Researcher: The target is a zinc-ribbon domain-containing protein from Sphingomonadaceae: MLEATTILEAAIQSRAVLVTCGCGRRARYWAPGLWWRFHRCGWNDEFGQALARFRCRSCSERAGHRIRPQRIEVVREGPGEIVLPEPEPRAWKRALSRFR

The starting design is an 87-residue minibinder: GLEAGFRRIIARYIYRMYYYYQRYRETGSPRAEAYLREAYEELEDALDDLLEKYLPYNDPVYRALFRAGFRIAEAILEFFLRLLREA

Co-folded model of the target and the binder:
């Protein structure tokens, strides 16, 4: 099994996406909802590019400008997971067709 | 300009959040709060993108407007969350 390099791949694997700031703060997202947000916004969901769409709120507030997290990685789902609105079924079905 | 862009972005997101609120009134969707919070985060990002276009990070005006934008976005979110709870 190949390791996921995109949010879509993490979503297909039914995993979570963990975003970690240099300050140590962490946010864990259920990947299907996160993918849906990226898809609706037209954002590149490859992990290297996806980091640009996150901010560490505490660090940003302290600094007075946006501070980006340092790391994005695939993890198992678990408690404290942020659950965003789920993808529309037809859009999700279209995304999956690439992997059939 | 900066001032006009700030106003346009805020207006755009007020209308978008109002749309999500209207959808809740029509359908009772349990996800209305999540959509409002999503739009709130997008509003913050849009204001920050605008600031980065016009001002350097070390300008005191940048930091003041960044913090003001943060507070404005929170106030708008809180307003619509209150409307949801009262509907």
């Amino acid at each position: 099994m190949l390791e996921a390099t995109t949010i879509l791949e993490a979503a297909i694997q039914s995993r979570a996406v963990l975003v970690t700031c240099g300050c140590g703060r962490r946010a864990r997202y259920w990947a299907p909802g996160l993918w849906w947000r990226f898809h609706r916004c037209g954002w590149n969901d490859e992990f290297g590019q996806a980091l640009a769409r996150f901010r560490c709120r505490s660090c940003s507030e302290r600094a007075g400008h946006r501070i980006r997290p340092q790391r994005i990685e695939v993890v198992r789902e678990g408690p404290g997971e942020i659950v965003l609105p789920e993808p529309e079924p037809r859009a999700w079905k279209r995304a999956l067709s690439r992997f059939r | 300009g900066l001032e006009a862009g700030f106003r346009r972005i805020i207006a755009r997101y007020i209308y978008r959040m109002y749309y999500y609120y209207q959808r809740y009134r029509e359908t009772g969707s349990p996800r209305a709060e999540a959509y409002l919070r999503e739009a709130y985060e997008e509003l913050e990002d849009a204001l920050d993108d605008l600031l980065e276009k016009y001002l350097p990070y070390n300008d005191p005006v940048y930091r003041a407007l960044f913090r003001a934008g943060f507070r404005i976005a929170e106030a708008i979110l809180e307003f619509f969350l209150r409307l949801l709870r009262e509907a």

Where do they meet?

Modeller: The binder's second helix runs along target Arg37, Arg40, Arg55, Arg57 and Arg66, starting near a loop at Val83 to Glu86. Its third helix covers target Ser60 to His65. All structures and outcomes here are computed, and none comes from an assay. Each round is compared with the parent, the best design so far.

Researcher: The first round puts isoleucine in place of binder Ala34, and histidine in place of both Glu41 and Phe66. Ala34 rests on target Pro85, Glu41 pairs with Arg37, and Phe66 covers Ser60, Gly64 and His65. Will the binder engage more strongly?

Modeller: No, less strongly, by prediction. Ile34 stays on Pro85, His41 trades the salt bridge for a hydrogen bond to target Arg57, and His66 bonds to Gly64's backbone but leaves Ser60. Binder Tyr40 also loses Arg57. No single mutation can be blamed.

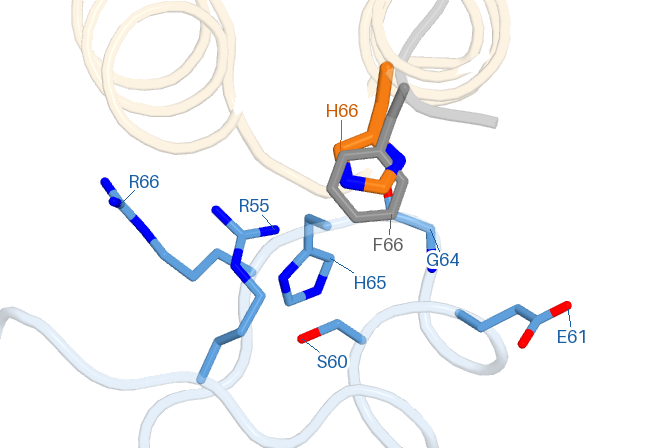
Histidine in place of Phe66 near target Ser60, Gly64 and His65, with the old side chain gray, the new one orange and target residues blue. Throughout, dashed lines are the polar contacts of just the one model drawn; some don't hold up in repeat predictions, and the text doesn't count them.

Researcher: Does tryptophan alone in place of Ala34, against target Pro85, outperform the parent?

Modeller: No, they are predicted to perform alike. Tryptophan reaches target Leu84 as well, so there seems to be room but little to gain.

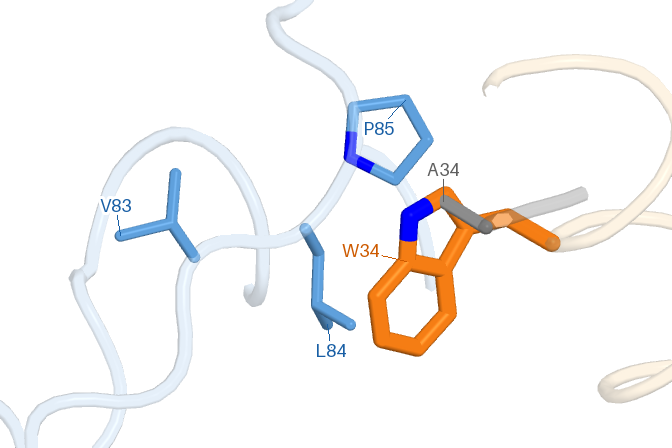
Tryptophan in place of Ala34 beside target Val83, Leu84 and Pro85.

Researcher: I'm deciding whether to order proline in place of Tyr57, a binder loop residue lying on target His65. Better or worse?

Modeller: Worse; predicted binding drops. Proline hardly reaches His65, so it probably gives up useful ring packing, and it may also constrain the loop.

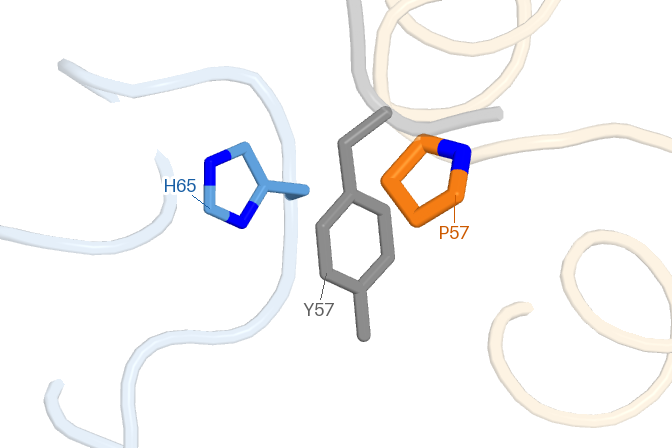
Proline in place of Tyr57 beside target His65.

Researcher: Next come phenylalanine in place of Asp45, glutamate in place of Asp49 and glutamine in place of Phe70. Both aspartates pair with target Arg66, Asp45 also with Arg55, and Phe70 lies against Arg57 and Glu61. Is binding preserved?

Modeller: No, the prediction is greatly reduced, with no reliable bound arrangement. Removing an acid from between two arginines is a plausible cause, though it isn't isolated.

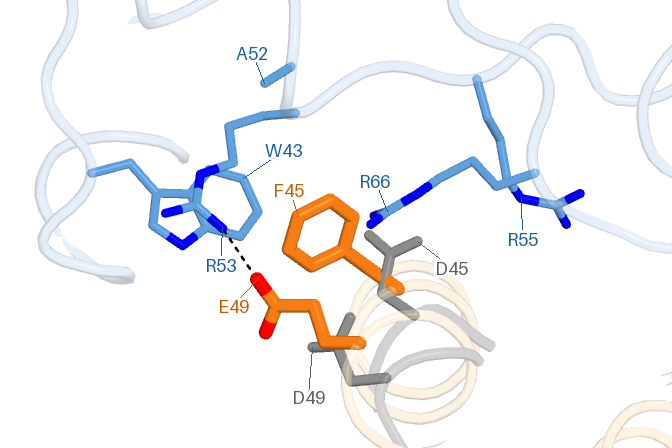
Phenylalanine in place of Asp45 and glutamate in place of Asp49 near target Arg53, Arg55 and Arg66.

Researcher: Binder Arg31 makes a salt bridge with target Glu86. Does glutamine in place of Arg31 give a stronger binder?

Modeller: Yes, stronger in the model, and it becomes the parent. Gln31 lies against Glu86 and hydrogen-bonds to its backbone, while binder Phe66 gains contact with target Arg66. Shedding a positive charge may help against so many arginines.

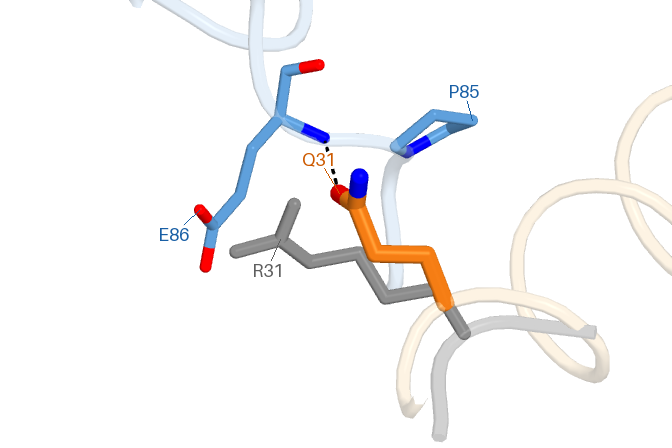
Glutamine in place of Arg31 beside target Pro85 and Glu86.

Researcher: Binder Phe66 now covers target Ser60, Gly64, His65 and Arg66. Is binding diminished with leucine in place of Phe66?

Modeller: Yes, sharply diminished by prediction, and the binder has no dependable placement. Leucine is hydrophobic too, so the broad, flat ring probably matters for covering this turn.

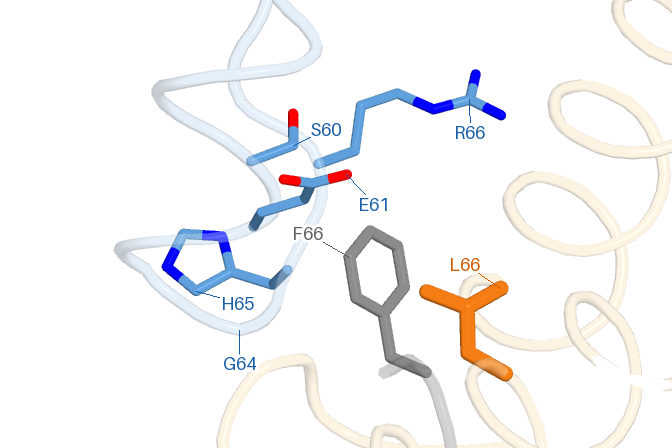
Leucine in place of Phe66 near target Ser60, Gly64, His65 and Arg66.

Researcher: In this parent, Ala34 touches target Leu84 and Pro85. Will asparagine in place of Ala34 strengthen engagement?

Modeller: No, it is expected to weaken it. The same neighbors remain, but a polar amide probably suits their nonpolar surface poorly.

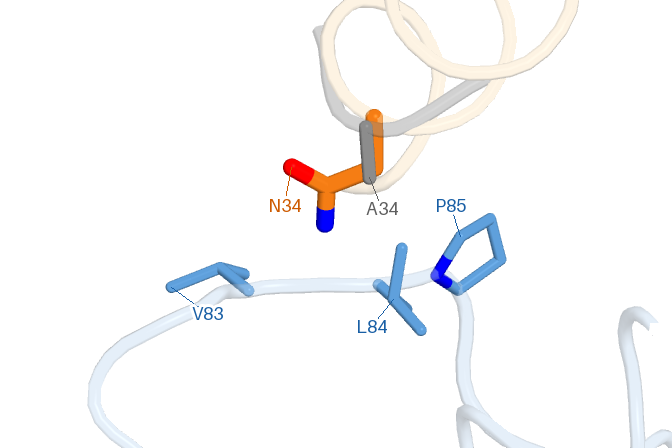
Asparagine in place of Ala34 beside target Val83, Leu84 and Pro85.

Researcher: Take glutamine in place of Glu42, valine in place of Asp45 and tryptophan in place of Tyr62. Glu42 grazes target Arg37 and Cys41, Asp45 bridges Arg55 and Arg66, and Tyr62 rests on His65. Does this outperform the parent?

Modeller: No, it is predicted to underperform badly, without a trustworthy bound structure. Asp45 is again replaced, which strengthens the suspicion that its charge matters, but again other mutations accompany it.

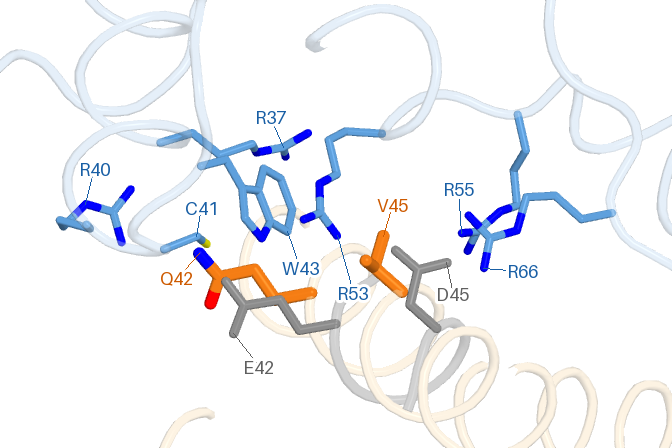
Valine in place of Asp45 and glutamine in place of Glu42 near target Arg37, Cys41, Arg55 and Arg66.

Researcher: What about serine in place of Asp48, tyrosine in place of Arg63 and asparagine in place of Phe70? The old residues touch target Arg66, Gly64, and Arg57 with Glu61, respectively. Better or worse?

Modeller: Better; predicted binding improves, and all three carry forward. Ser48 stays against Arg66, Tyr63 covers target Ala63 and Gly64, and Asn70 hydrogen-bonds to Glu61. Binder Asp45 adds a backbone hydrogen bond with Arg66, and binder Arg67 pairs with Glu61. This round cannot apportion the credit.

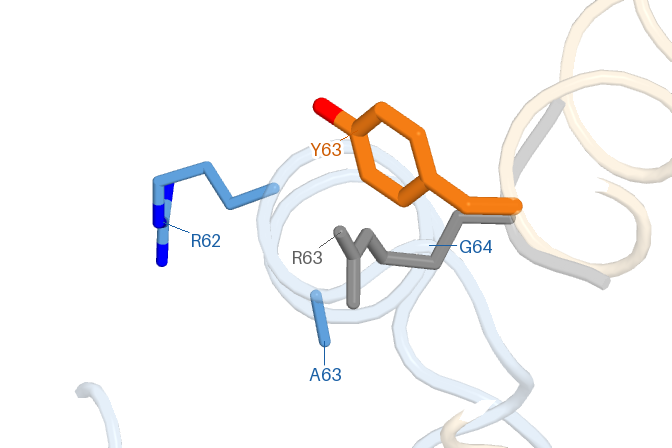
Tyrosine in place of Arg63 beside target Arg62, Ala63 and Gly64.

Researcher: Is binding preserved with arginine back in place of Tyr63, which sits on target Ala63 and Gly64?

Modeller: Preserved and improved, the model says, making this the parent. Arginine touches only Gly64 and binder Arg67 loses its salt bridge, so the contacts don't explain it. The previous gain evidently comes from Ser48, Asn70 or both.

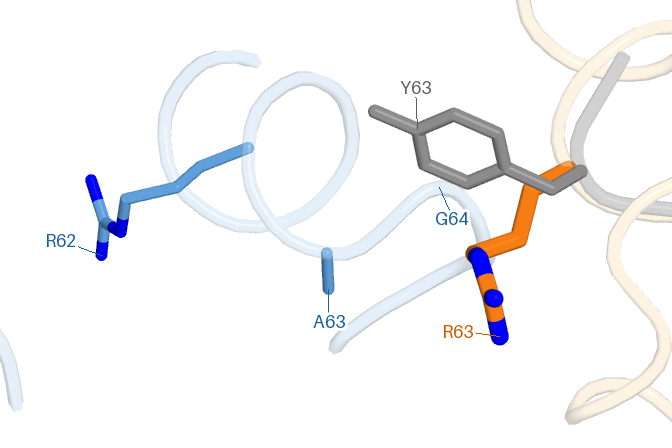
Arginine in place of Tyr63 beside target Arg62, Ala63 and Gly64.

Researcher: Now phenylalanine in place of Met17, and glutamate in place of both Ser48 and Tyr57. Met17 has no consistent target contact, Ser48 touches target Arg66, and Tyr57 touches His65. Is this a stronger binder?

Modeller: No, a weaker one in the predictions. Phe17 makes no lasting contact, Glu57 stays on His65, and Glu48 forms a salt bridge with Arg66. However, binder Asp45 loses Arg55 and binder Phe66 loses Arg66, so the new pairing may disturb existing ones.

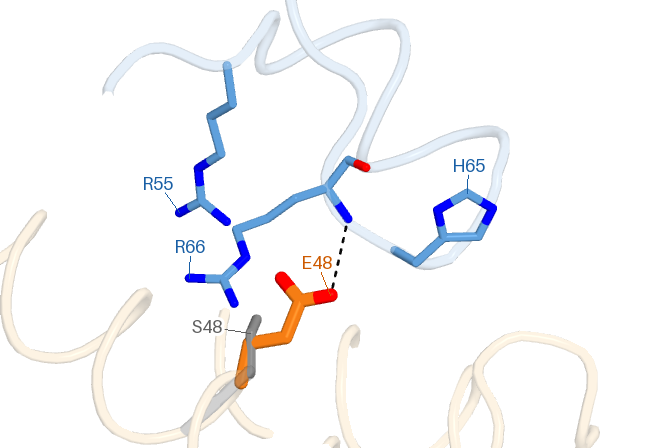
Glutamate in place of Ser48 near target Arg55, His65 and Arg66.

Researcher: Binder Glu41 pairs with target Arg37. Is binding diminished with leucine in place of Glu41?

Modeller: Yes, modelled binding is diminished. Leucine only brushes target Arg57. Binder Glu42 picks up Arg37, but apparently cannot make up for the lost acid.

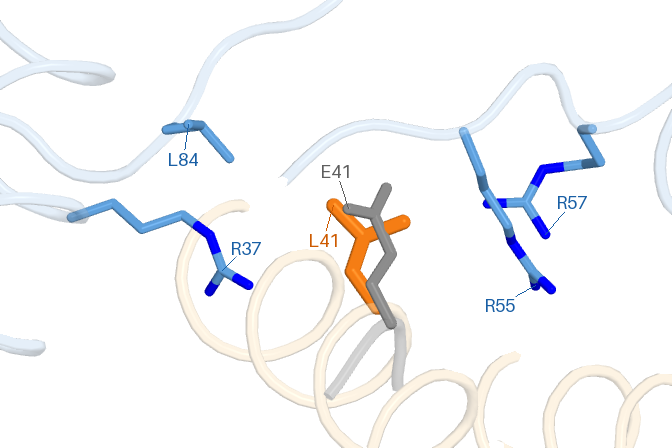
Leucine in place of Glu41 near target Arg37, Arg55 and Arg57.

Researcher: Will leucine in place of Ala34, on target Leu84 and Pro85, let the binder engage more strongly?

Modeller: No, about as strongly, by prediction, so alanine stays. Leucine also reaches target Val83, but as with tryptophan, extra nonpolar contact seems merely tolerated.

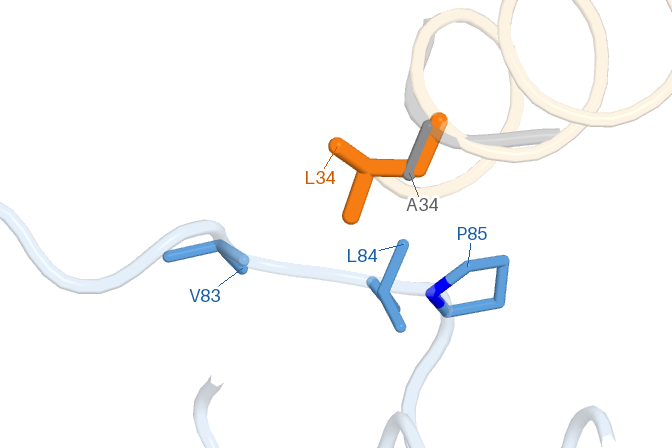
Leucine in place of Ala34 beside target Val83, Leu84 and Pro85.

Researcher: Consider serine in place of Ala34, lysine in place of Glu42 and aspartate in place of Glu44. Ala34 touches target Leu84 and Pro85, Glu42 skims Arg37 and Cys41, and Glu44 pairs with Arg55 and Arg57. Does that outperform the parent?

Modeller: No, it is computed to underperform. Ser34 and Asp44 keep those partners, while Lys42 sits close to target Arg40. Repulsion there, or polarity at position 34, could be responsible.

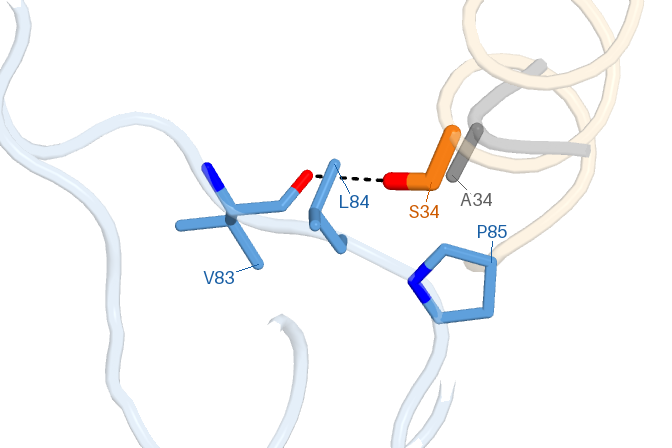
Serine in place of Ala34 beside target Val83, Leu84 and Pro85.

Researcher: I'm weighing arginine in place of each of Gln31, Ala34 and Glu52. Gln31 contacts target Pro85 and Glu86, Ala34 contacts Leu84 and Pro85, and Glu52 pairs with Arg66. Better or worse?

Modeller: Much worse; predicted binding falls and no convincing complex emerges. Three added positive charges probably repel this arginine-rich surface, though their separate effects are unknown.

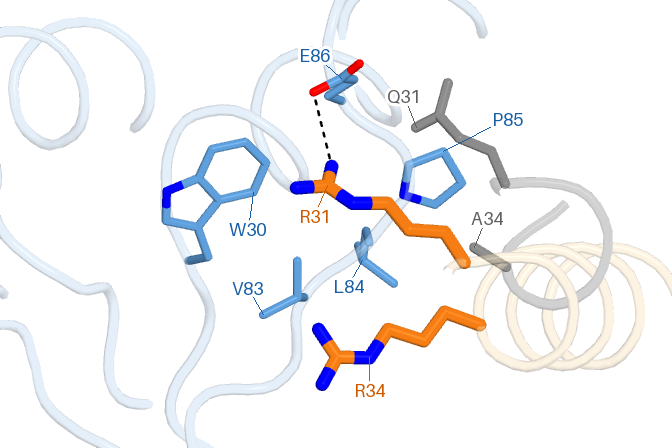
Arginine in place of Ala34 and Gln31 near target Leu84, Pro85 and Glu86.

Researcher: Is binding preserved with just glutamate in place of Ser48, against target Arg66?

Modeller: No, it's predicted to be reduced. Glutamate touches target His65, pairs with Arg66 and bonds to its backbone, yet binder Phe66 again loses Arg66. The longer side chain may intrude on an arginine that binder Asp45, Asp49 and Glu52 already serve.

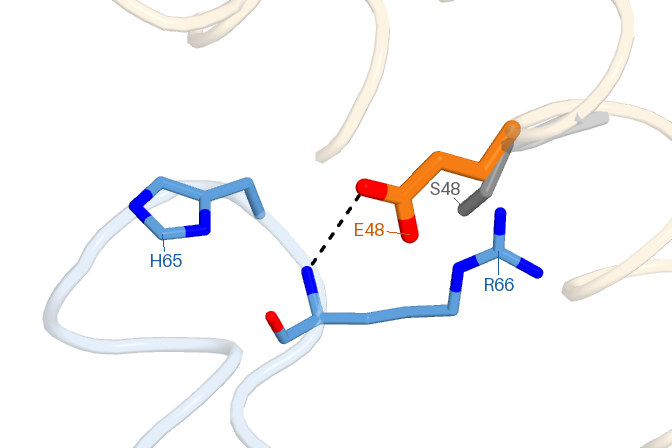
Glutamate in place of Ser48 beside target His65 and Arg66.

Researcher: Binder Tyr62 lies on target His65. Does lysine in place of Tyr62 make a stronger binder?

Modeller: No, the expectation is a weaker one. Lysine leaves His65 and scarcely meets Gly64. Binder Tyr57 loses His65 too, and Glu52 loses target Arg66, suggesting that the ring helps organize this corner.

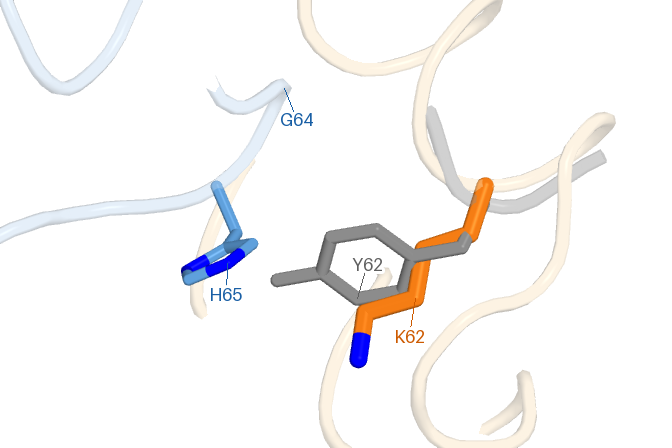
Lysine in place of Tyr62 beside target Gly64 and His65.

Researcher: Take asparagine in place of Glu38, tryptophan in place of Phe66 and glutamate in place of Arg67. Glu38 touches target Arg37 and pairs with Arg40, Phe66 covers Ser60 and Gly64 to Arg66, and Arg67 bonds to the backbone of Glu61 and Arg62. Is binding diminished?

Modeller: Yes, greatly diminished in the model. Asn38 shifts to target Leu84, Trp66 gains Glu61 but loses Arg66, and Glu67 holds no stable contact. The lost salt bridge and backbone bonds may both contribute, and tryptophan can't be judged separately.

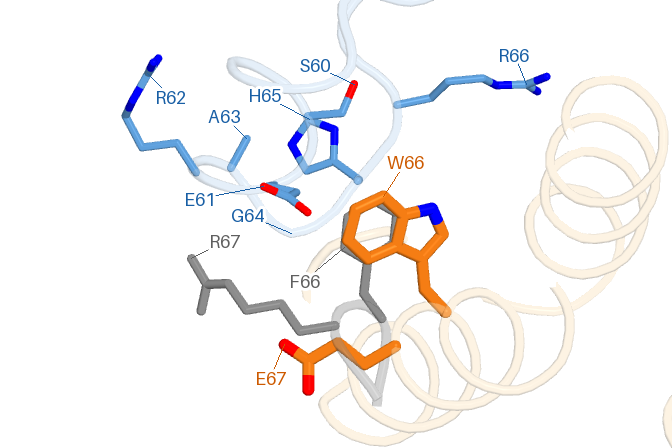
Tryptophan in place of Phe66 and glutamate in place of Arg67 near target Ser60 to Arg66.

Researcher: Which design is best overall?

Modeller: The one with glutamine in place of Arg31, serine in place of Asp48 and asparagine in place of Phe70. It is predicted to bind far better than the start, with a confidently modelled interface: GLEAGFRRIIARYIYRMYYYYQRYRETGSPQAEAYLREAYEELEDALSDLLEKYLPYNDPVYRALFRAGNRIAEAILEFFLRLLREA

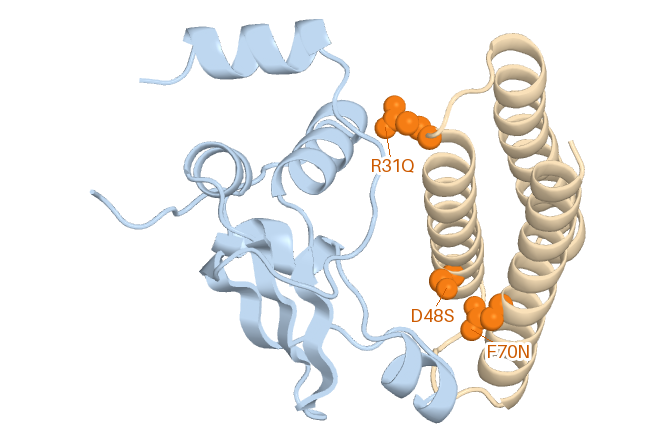
The final complex, with the target pale blue, the binder pale orange and side chains that differ from the start as orange spheres.

Researcher: What does this target want from a binder?

Modeller: The predictions favor an acidic second helix, with binder Glu38, Glu41, Glu44, Asp45, Asp49 and Glu52 facing the target's arginines, although only Glu41 is tested alone. They also favor rings around target His65, from binder Tyr57, Tyr62 and especially Phe66. Binder Arg67 bonds to the nearby target backbone, and arginine is preferred to tyrosine at binder position 63.

Elsewhere on the binder, they favor glutamine at 31, a nonpolar residue at 34, where alanine suffices, and serine at 48 together with asparagine at 70. They argue against removing the rings, swapping paired acids for hydrophobic residues, adding positive charge to the second helix, or placing glutamate at 48, where an extra salt bridge comes with weaker predicted binding.